Interviewer: Our target is a phage minor head protein from Escherichia coli, and the binder is a 76-residue minibinder. Here are the starting sequences.
Target: ANGDAPGVVEQNIVNRMDVSRSYARSIAQTEITNTLREANRREVKEAQVTLGMDTIMLWQSALMKTTRVTHAARHGKYYTPEEIDEFYSEGANRRNCHCAQIPALVMDGKPVILEKTQERLDKQREAWQDTAHK
Starting design: SIEETRRKLRATFKEFILRFTDTVVIYAEGGEDYEEGYDKDIIELRNLAIRAYELAKSIGDKEAAEHLKRLVKRLQ
How does this design sit?

Designer: Helix 1 does most of the work. Its Phe13, Ile17 and Phe20 lie against target residues such as Ala47, Leu51, Met53, Leu105 and Val44, while Thr21 hydrogen-bonds to the backbone of Pro103. After it, Ala28 and Glu29 meet the target's Arg37. Helix 3 brings Arg70 and Arg74 to the target's Glu46 and Glu43, with His67 beside Thr50. Every structure and every binding effect here is a computational prediction; none comes from an experiment.

Interviewer: The first mutant has two swaps in helix 1, Phe13 to Ile and Val24 to Asn. How does it fare?

Designer: It ranks far lower than the parent, which stays. In the parent, Phe13 covers the target's Ala47, Gln48, Leu51 and Met53, and Val24 touches Leu36 and Ile102. The mutant has no reliable predicted pose, so its new contacts can't be read. Ile lacks the broad aromatic face of Phe, which may matter, but the two swaps can't be separated.

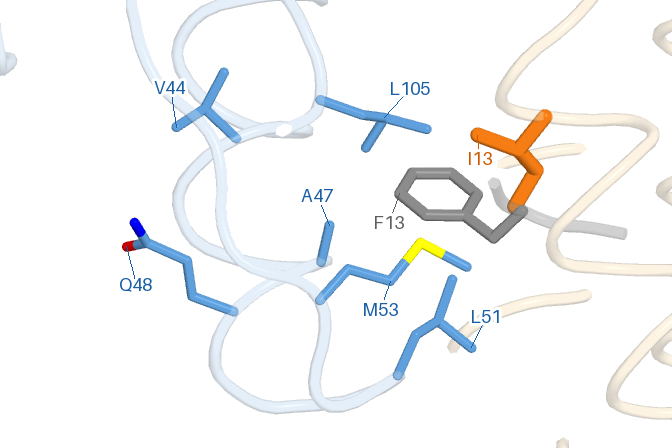
Phe13 to Ile, old side chain gray and new one orange, with target residues including Ala47, Leu51 and Met53 in blue. These views use one predicted model apiece and draw its polar contacts as dashes; the text goes by what most predictions agree on, which may be fewer bonds.

Interviewer: Next, Ala28 to Glu, in the loop after helix 1?

Designer: Predicted affinity decreases sharply, and the parent is kept. Ala28 rests on the target's Leu36, and its backbone hydrogen-bonds to Arg37. Glu28 gains a salt bridge with Arg37 and touches Gln60, but both older contacts go. Perhaps a larger, charged side chain suits the spot beside greasy Leu36 poorly. That only partly explains so large a drop.

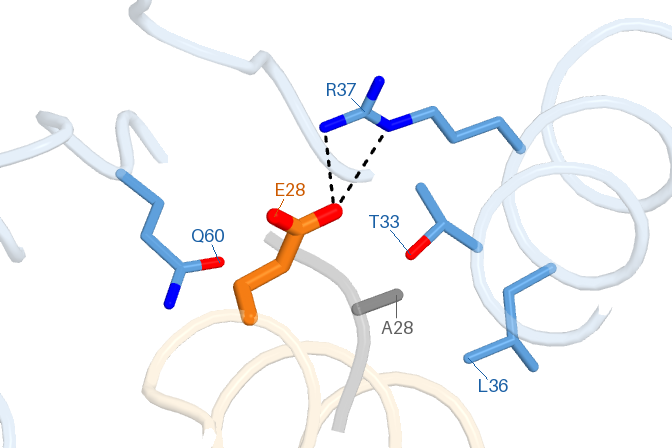
Ala28 to Glu, with the target's Thr33, Leu36, Arg37 and Gln60.

Interviewer: And Tyr27 to Arg, at the end of helix 1?

Designer: This mutant is predicted to destabilize the complex, so the parent stands. Tyr27 offers a backbone hydrogen bond to the target's Thr33. With Arg27 that bond disappears, and the new side chain makes only marginal contact with Gln29. Thr23, nearby on the binder, also loses Leu36. The lost contacts fit the result, though they don't show which one matters.

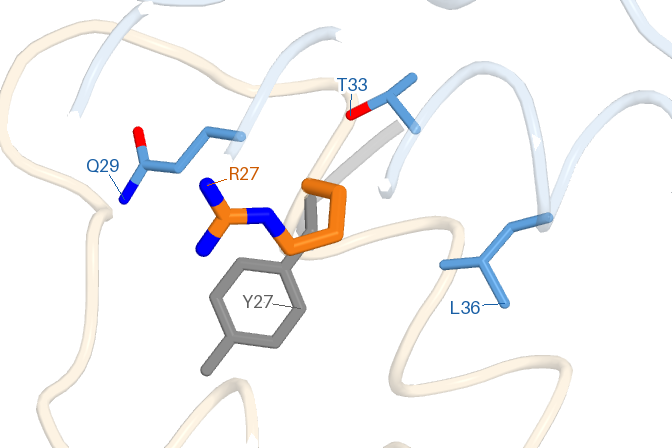
Tyr27 to Arg, with the target's Gln29, Thr33 and Leu36.

Interviewer: What about Ile17 to Thr, in the middle of helix 1?

Designer: It ranks lower, and the parent remains. Ile17 lies on the target's Met53 and Leu105. Thr17 keeps Leu105 and gains a hydrogen bond to Gln48, but gives up Met53. A smaller, more polar side chain probably fills this greasy site less well. Glu29 gains a salt bridge with the target's Arg120 in the new pose, which isn't enough to compensate.

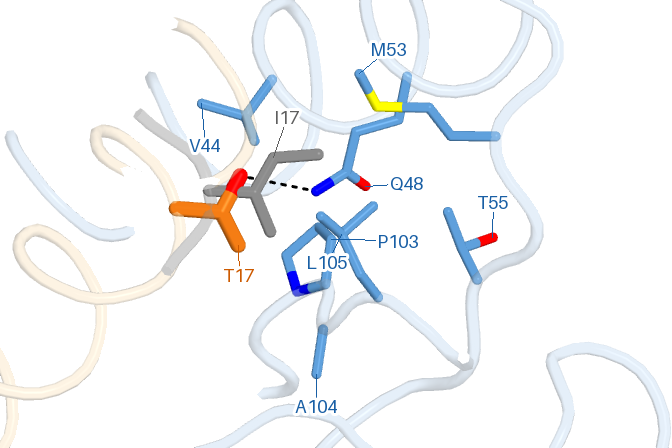
Ile17 to Thr, with target residues including Gln48, Met53 and Leu105.

Interviewer: Now a pair: Phe13 to Leu in helix 1 and Arg70 to Leu in helix 3?

Designer: Predicted affinity falls steeply, and the parent is unchanged. Arg70 forms a salt bridge with the target's Glu46, which an uncharged Leu can't do. Phe13 is replaced at the same time, and the model finds no dependable pose, so the blame can't be divided.

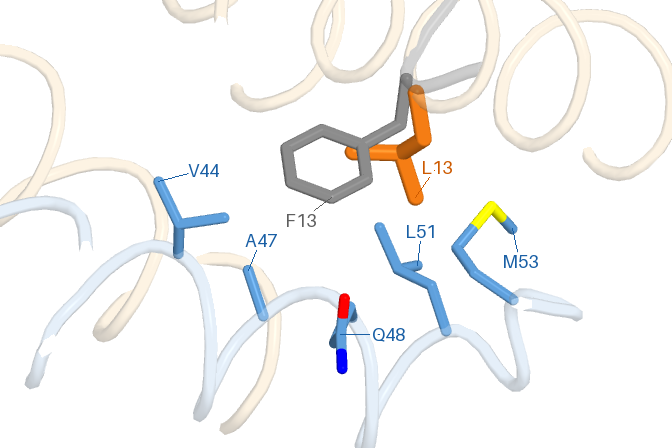
Phe13 to Leu, the mutant laid onto the earlier design's pose, with target residues including Ala47, Leu51 and Met53.

Interviewer: Val25 to Met in helix 1, with Glu63 to Leu in helix 3?

Designer: The pair ranks far lower, so the parent carries on. Val25 sits against the target's Thr117 and Leu121, and its backbone hydrogen-bonds to Gln60; Glu63 touches Thr50. Met is longer than Val and may crowd its site, but the mutant's placement is too uncertain to check, or to say which swap does the harm.

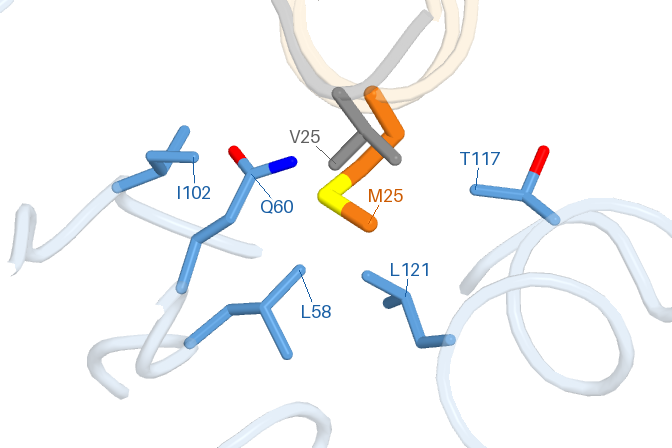
Val25 to Met, the mutant laid onto the earlier design's pose, with target residues including Gln60, Thr117 and Leu121.

Interviewer: Two swaps in helix 3, then: His67 to Phe and Arg74 to Met?

Designer: Together they are predicted to destabilize the complex badly, and the parent holds. His67 touches the target's Glu46 and Ala47 and hydrogen-bonds to Thr50. Arg74 forms a salt bridge with Glu43, despite the target's Arg42 being close by. Met74 has no charge to offer Glu43, a likely part of the loss. With no trustworthy pose, Phe67's share stays unknown.

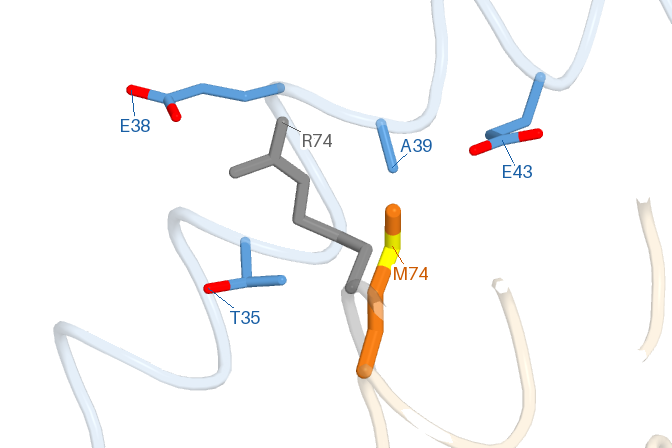
Arg74 to Met, with the target's Thr35, Glu38, Ala39 and Glu43.

Interviewer: Thr21 to Met in helix 1, together with Tyr34 to Glu in helix 2?

Designer: Predicted affinity decreases, and the parent stays. Thr21's side chain hydrogen-bonds to the backbone of the target's Pro103. Met21 can't make that bond; it lies on Leu58, Ala104 and Ile113 instead. Tyr34 gives up Arg25 and Gln29, and Glu34 finds no lasting partner. Losing the Thr21 bond is a plausible cause, but the pair isn't separated.

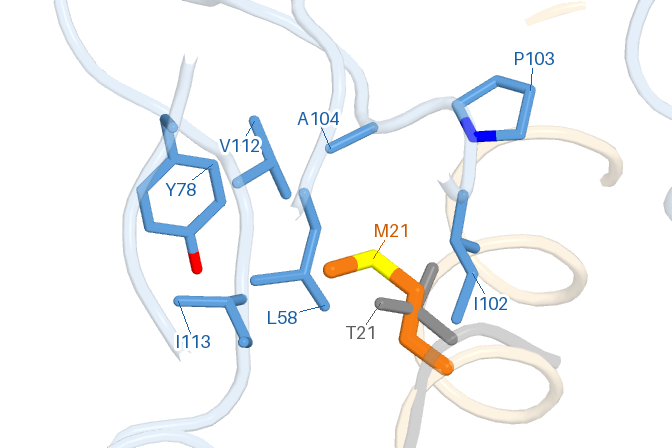
Thr21 to Met, with target residues including Leu58, Pro103, Ala104 and Ile113.

Interviewer: Phe13 to Leu again, this time with Arg70 to Glu?

Designer: It ranks far below the parent, which is retained. Glu70 puts a negative charge where Arg70 pairs with the target's Glu46, so repulsion is a reasonable suspicion. Phe13 changes too, though, and no convincing pose emerges to settle the matter.

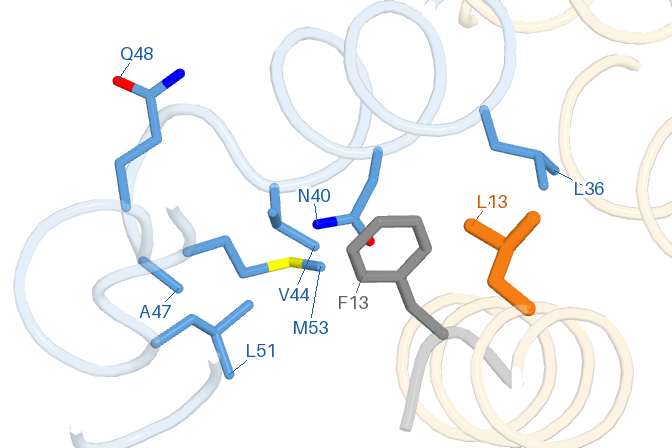
Phe13 to Leu, with target residues including Val44, Ala47, Leu51 and Met53.

Interviewer: Then Glu29 to Gln, in the loop after helix 1?

Designer: This single swap ranks lower, and the parent is kept. Glu29 forms a salt bridge with the target's Arg37 and touches Gln60. Gln29 is nearly the same size but uncharged, and it rests on Gln124 instead. Asp22 picks up salt bridges with the target's Lys116 and Arg120, yet the prediction still drops, perhaps because the charge facing Arg37 is gone.

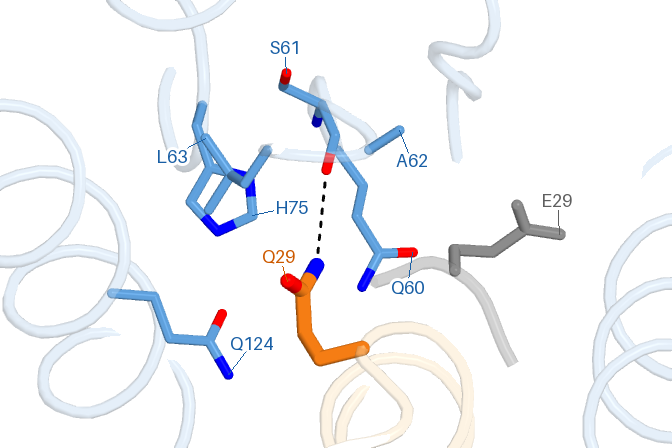
Glu29 to Gln, the old binder laid onto the new pose, with target residues including Gln60 and Gln124.

Interviewer: Tyr38 to Ile in helix 2, with His67 to Arg in helix 3?

Designer: The mutant is predicted to destabilize the complex, so the parent remains. Arg67 looks good locally: it keeps the target's Glu46, Ala47 and Thr50 in reach and adds a salt bridge with Glu46. Ile38 still touches Ile32, as Tyr38 does. Elsewhere, Ile17 loses Met53 and Glu29 loses Gln60. The contacts don't show which swap is responsible.

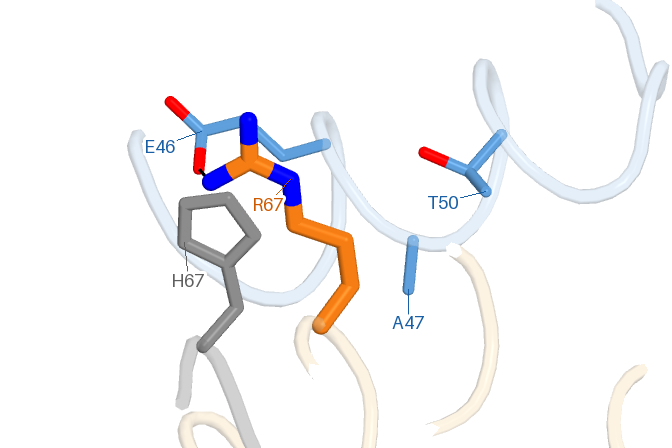
His67 to Arg, with the target's Glu46, Ala47 and Thr50.

Interviewer: Another helix 3 pair, Glu63 to Gln and His67 to Val?

Designer: Predicted affinity increases, and this mutant becomes the new parent. Gln63 still touches the target's Thr50. Val67 gives up the hydrogen bond to Thr50 but stays against Glu46 and Ala47. One possible reason is that Gln63 removes a negative charge from a region where the target is itself acidic. The swaps come together, so neither earns the credit alone. Tyr27's backbone bond to Thr33 is also lost here, so that bond isn't indispensable.

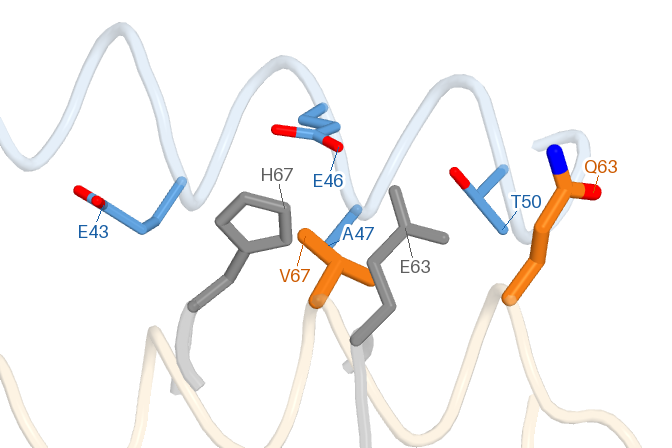
His67 to Val and Glu63 to Gln, with the target's Glu43, Glu46, Ala47 and Thr50.

Interviewer: On this parent, Ile17 to Lys?

Designer: It ranks far lower, and the parent is unchanged. Ile17 now lies on the target's Ala104 and Leu105. Lys17 would bring a positive charge to that greasy surface, which probably suits it badly. The model gives no firm pose to confirm this.

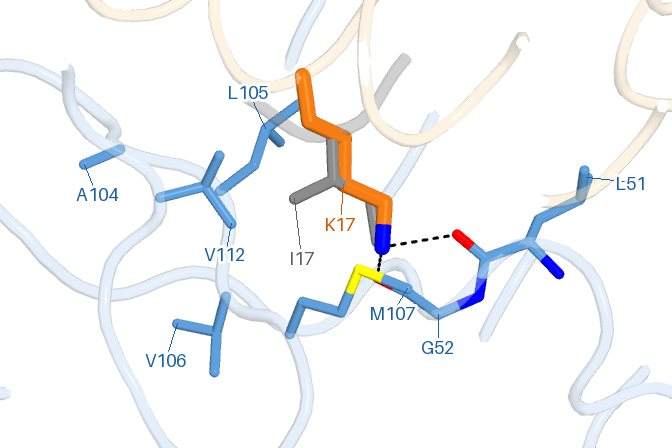
Ile17 to Lys, with target residues including Leu51, Ala104 and Leu105.

Interviewer: Phe13 to Ile, now with Val67 to Lys?

Designer: Predicted affinity decreases by a large margin; the parent stays. Phe13 still covers Ala47, Gln48, Leu51 and Met53 of the target, and Ile offers less surface for that job. Lys67 might be expected to like neighboring Glu46, but the pose is too unsure to tell, and the swaps aren't separated.

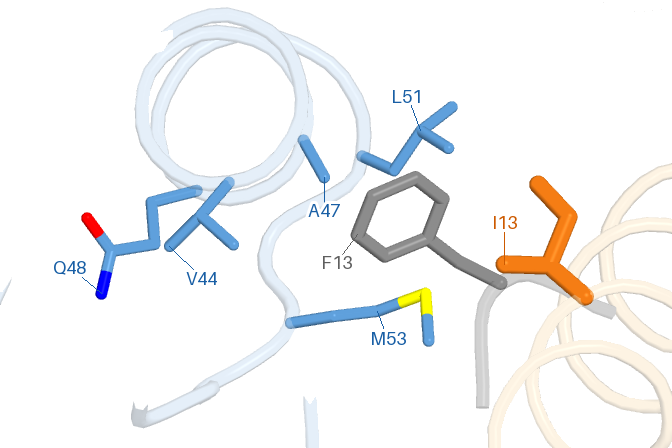
Phe13 to Ile, with the target's Val44, Ala47, Gln48, Leu51 and Met53.

Interviewer: Ile17 to Trp, along with Ala28 to Pro?

Designer: The pair is predicted to destabilize the complex strongly, and the parent holds. Trp is much bulkier than Ile and may not fit against Ala104 and Leu105. Ala28 has only slight contact with the target in this parent. Pro28 could still do harm by stiffening the loop, and no clear pose decides between them.

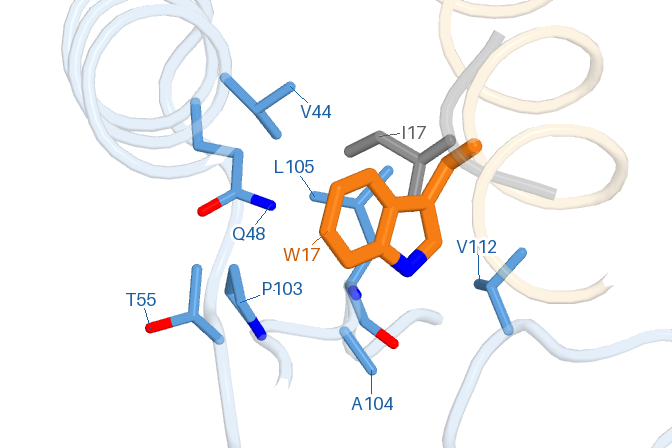
Ile17 to Trp, with target residues including Pro103, Ala104 and Leu105.

Interviewer: Lys14 to Met and Phe20 to Lys, both in helix 1?

Designer: This mutant ranks far lower, leaving the parent in place. Phe20 lies on the target's Asn40, Val44 and Ile102. Lys20 keeps Asn40, with a hydrogen bond, but loses the two greasy partners, the likelier source of trouble. Met14 trades Met53 for Met107 and keeps Leu105. Its share isn't isolated.

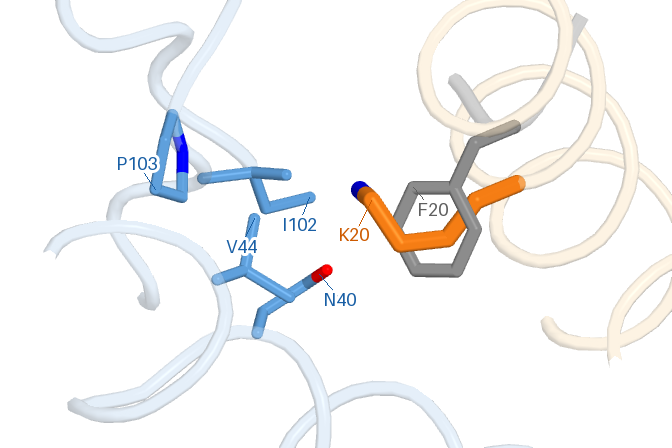
Phe20 to Lys, with the target's Asn40, Val44, Ile102 and Pro103.

Interviewer: Phe13 to Leu with Asp33 to Tyr, in the loop before helix 2?

Designer: Predicted affinity drops heavily, and the parent is kept. Asp33 has no steady contact with the target, so the loss of Phe13's aromatic ring is the more natural suspect. Tyr33 could still disturb something, and the pose is not reliable enough to exclude that.

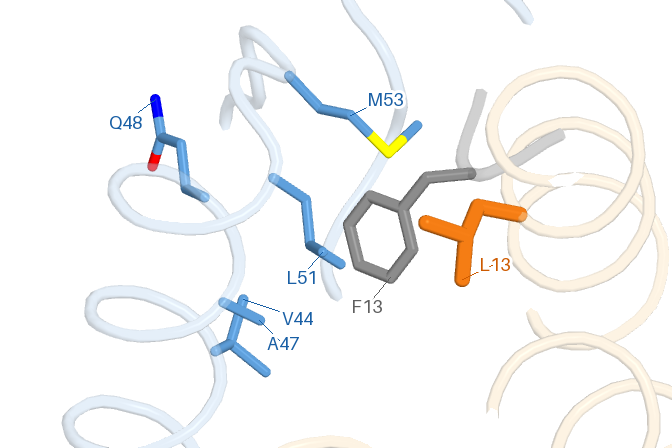
Phe13 to Leu, with the target's Val44, Ala47, Gln48, Leu51 and Met53.

Interviewer: Val24 to Gln, near the end of helix 1?

Designer: It ranks higher and becomes the parent. Val24 touches only the target's Ile102. Gln24 keeps that contact and adds a hydrogen bond to Arg41, which Val's side chain can't form; that polar match may help. The whole pose also shifts: Ile17 gains Gln48, Leu18 gains Leu105, and Arg10 loses Gly52 and Met53. So the new bond may not be the full story.

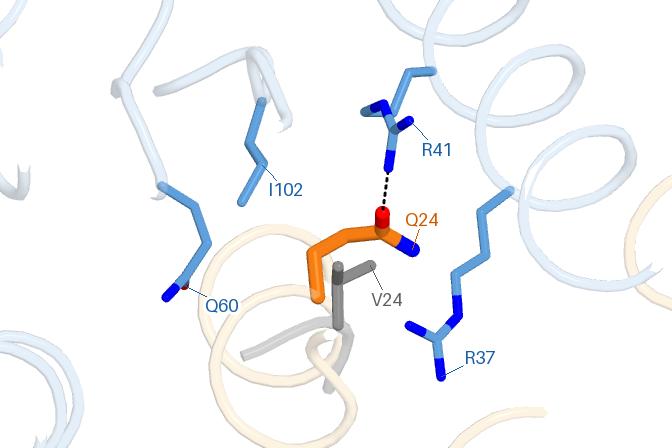
Val24 to Gln, with the target's Arg37, Arg41, Gln60 and Ile102.

Interviewer: And Val67 to Arg on that parent?

Designer: The predicted ranking is essentially level, so the parent stays. Arg67 keeps the target's Glu46, Ala47 and Thr50, and adds a salt bridge with Glu43 and a hydrogen bond to Thr50. Meanwhile, the binder's Arg70 loses its salt bridge with Glu46. One charge pairing may simply replace another.

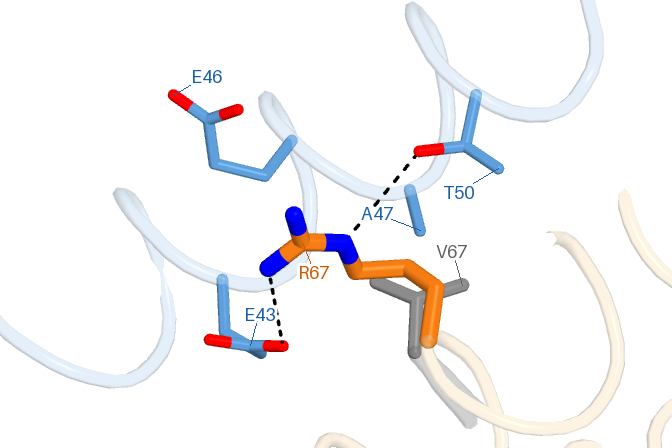
Val67 to Arg, with the target's Glu43, Glu46, Ala47 and Thr50.

Interviewer: Which design comes out on top?

Designer: The one carrying Glu63 to Gln, His67 to Val and Val24 to Gln. It is predicted to rank far above the starting design, with a confident modelled interface.
Final design: SIEETRRKLRATFKEFILRFTDTQVIYAEGGEDYEEGYDKDIIELRNLAIRAYELAKSIGDKQAAEVLKRLVKRLQ

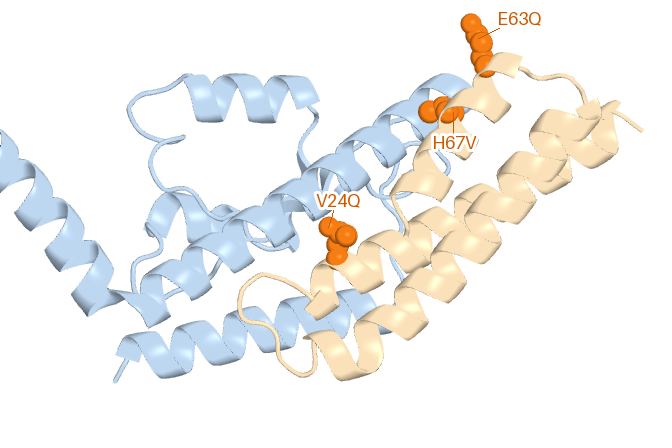
The whole final complex, target pale blue and binder pale orange, with the side chains that differ from the start as orange spheres.

Interviewer: So what does this target want from a binder?

Designer: The predictions favor a greasy stripe along helix 1. Ile17 is the best-supported position: Thr and Lys each rank lower on their own, and Trp does so alongside Pro28. Phe13 faces Ala47, Leu51 and Met53, and every mutant with Leu or Ile there falls far behind, though always with a second swap. Phe20 also seems to need its greasy character, with the same caution.

At the end of that helix, polarity pays in places. Gln24 suits Arg41, and Thr21 bonds to the Pro103 backbone. In the loop, the predictions favor a small Ala28 over Glu, and an acidic Glu29 over Gln.

Helix 3 faces the acidic Glu43 and Glu46, so Arg70 and Arg74 make sense there, although their replacements are tested only in pairs. Position 67 is more forgiving: Val and Arg rank level in the latest parent.

What to avoid is charge or poor fit in the greasy stripe, and negative charge facing Glu43 and Glu46. A new salt bridge is no guarantee either: Glu28 gains one and still ranks far lower.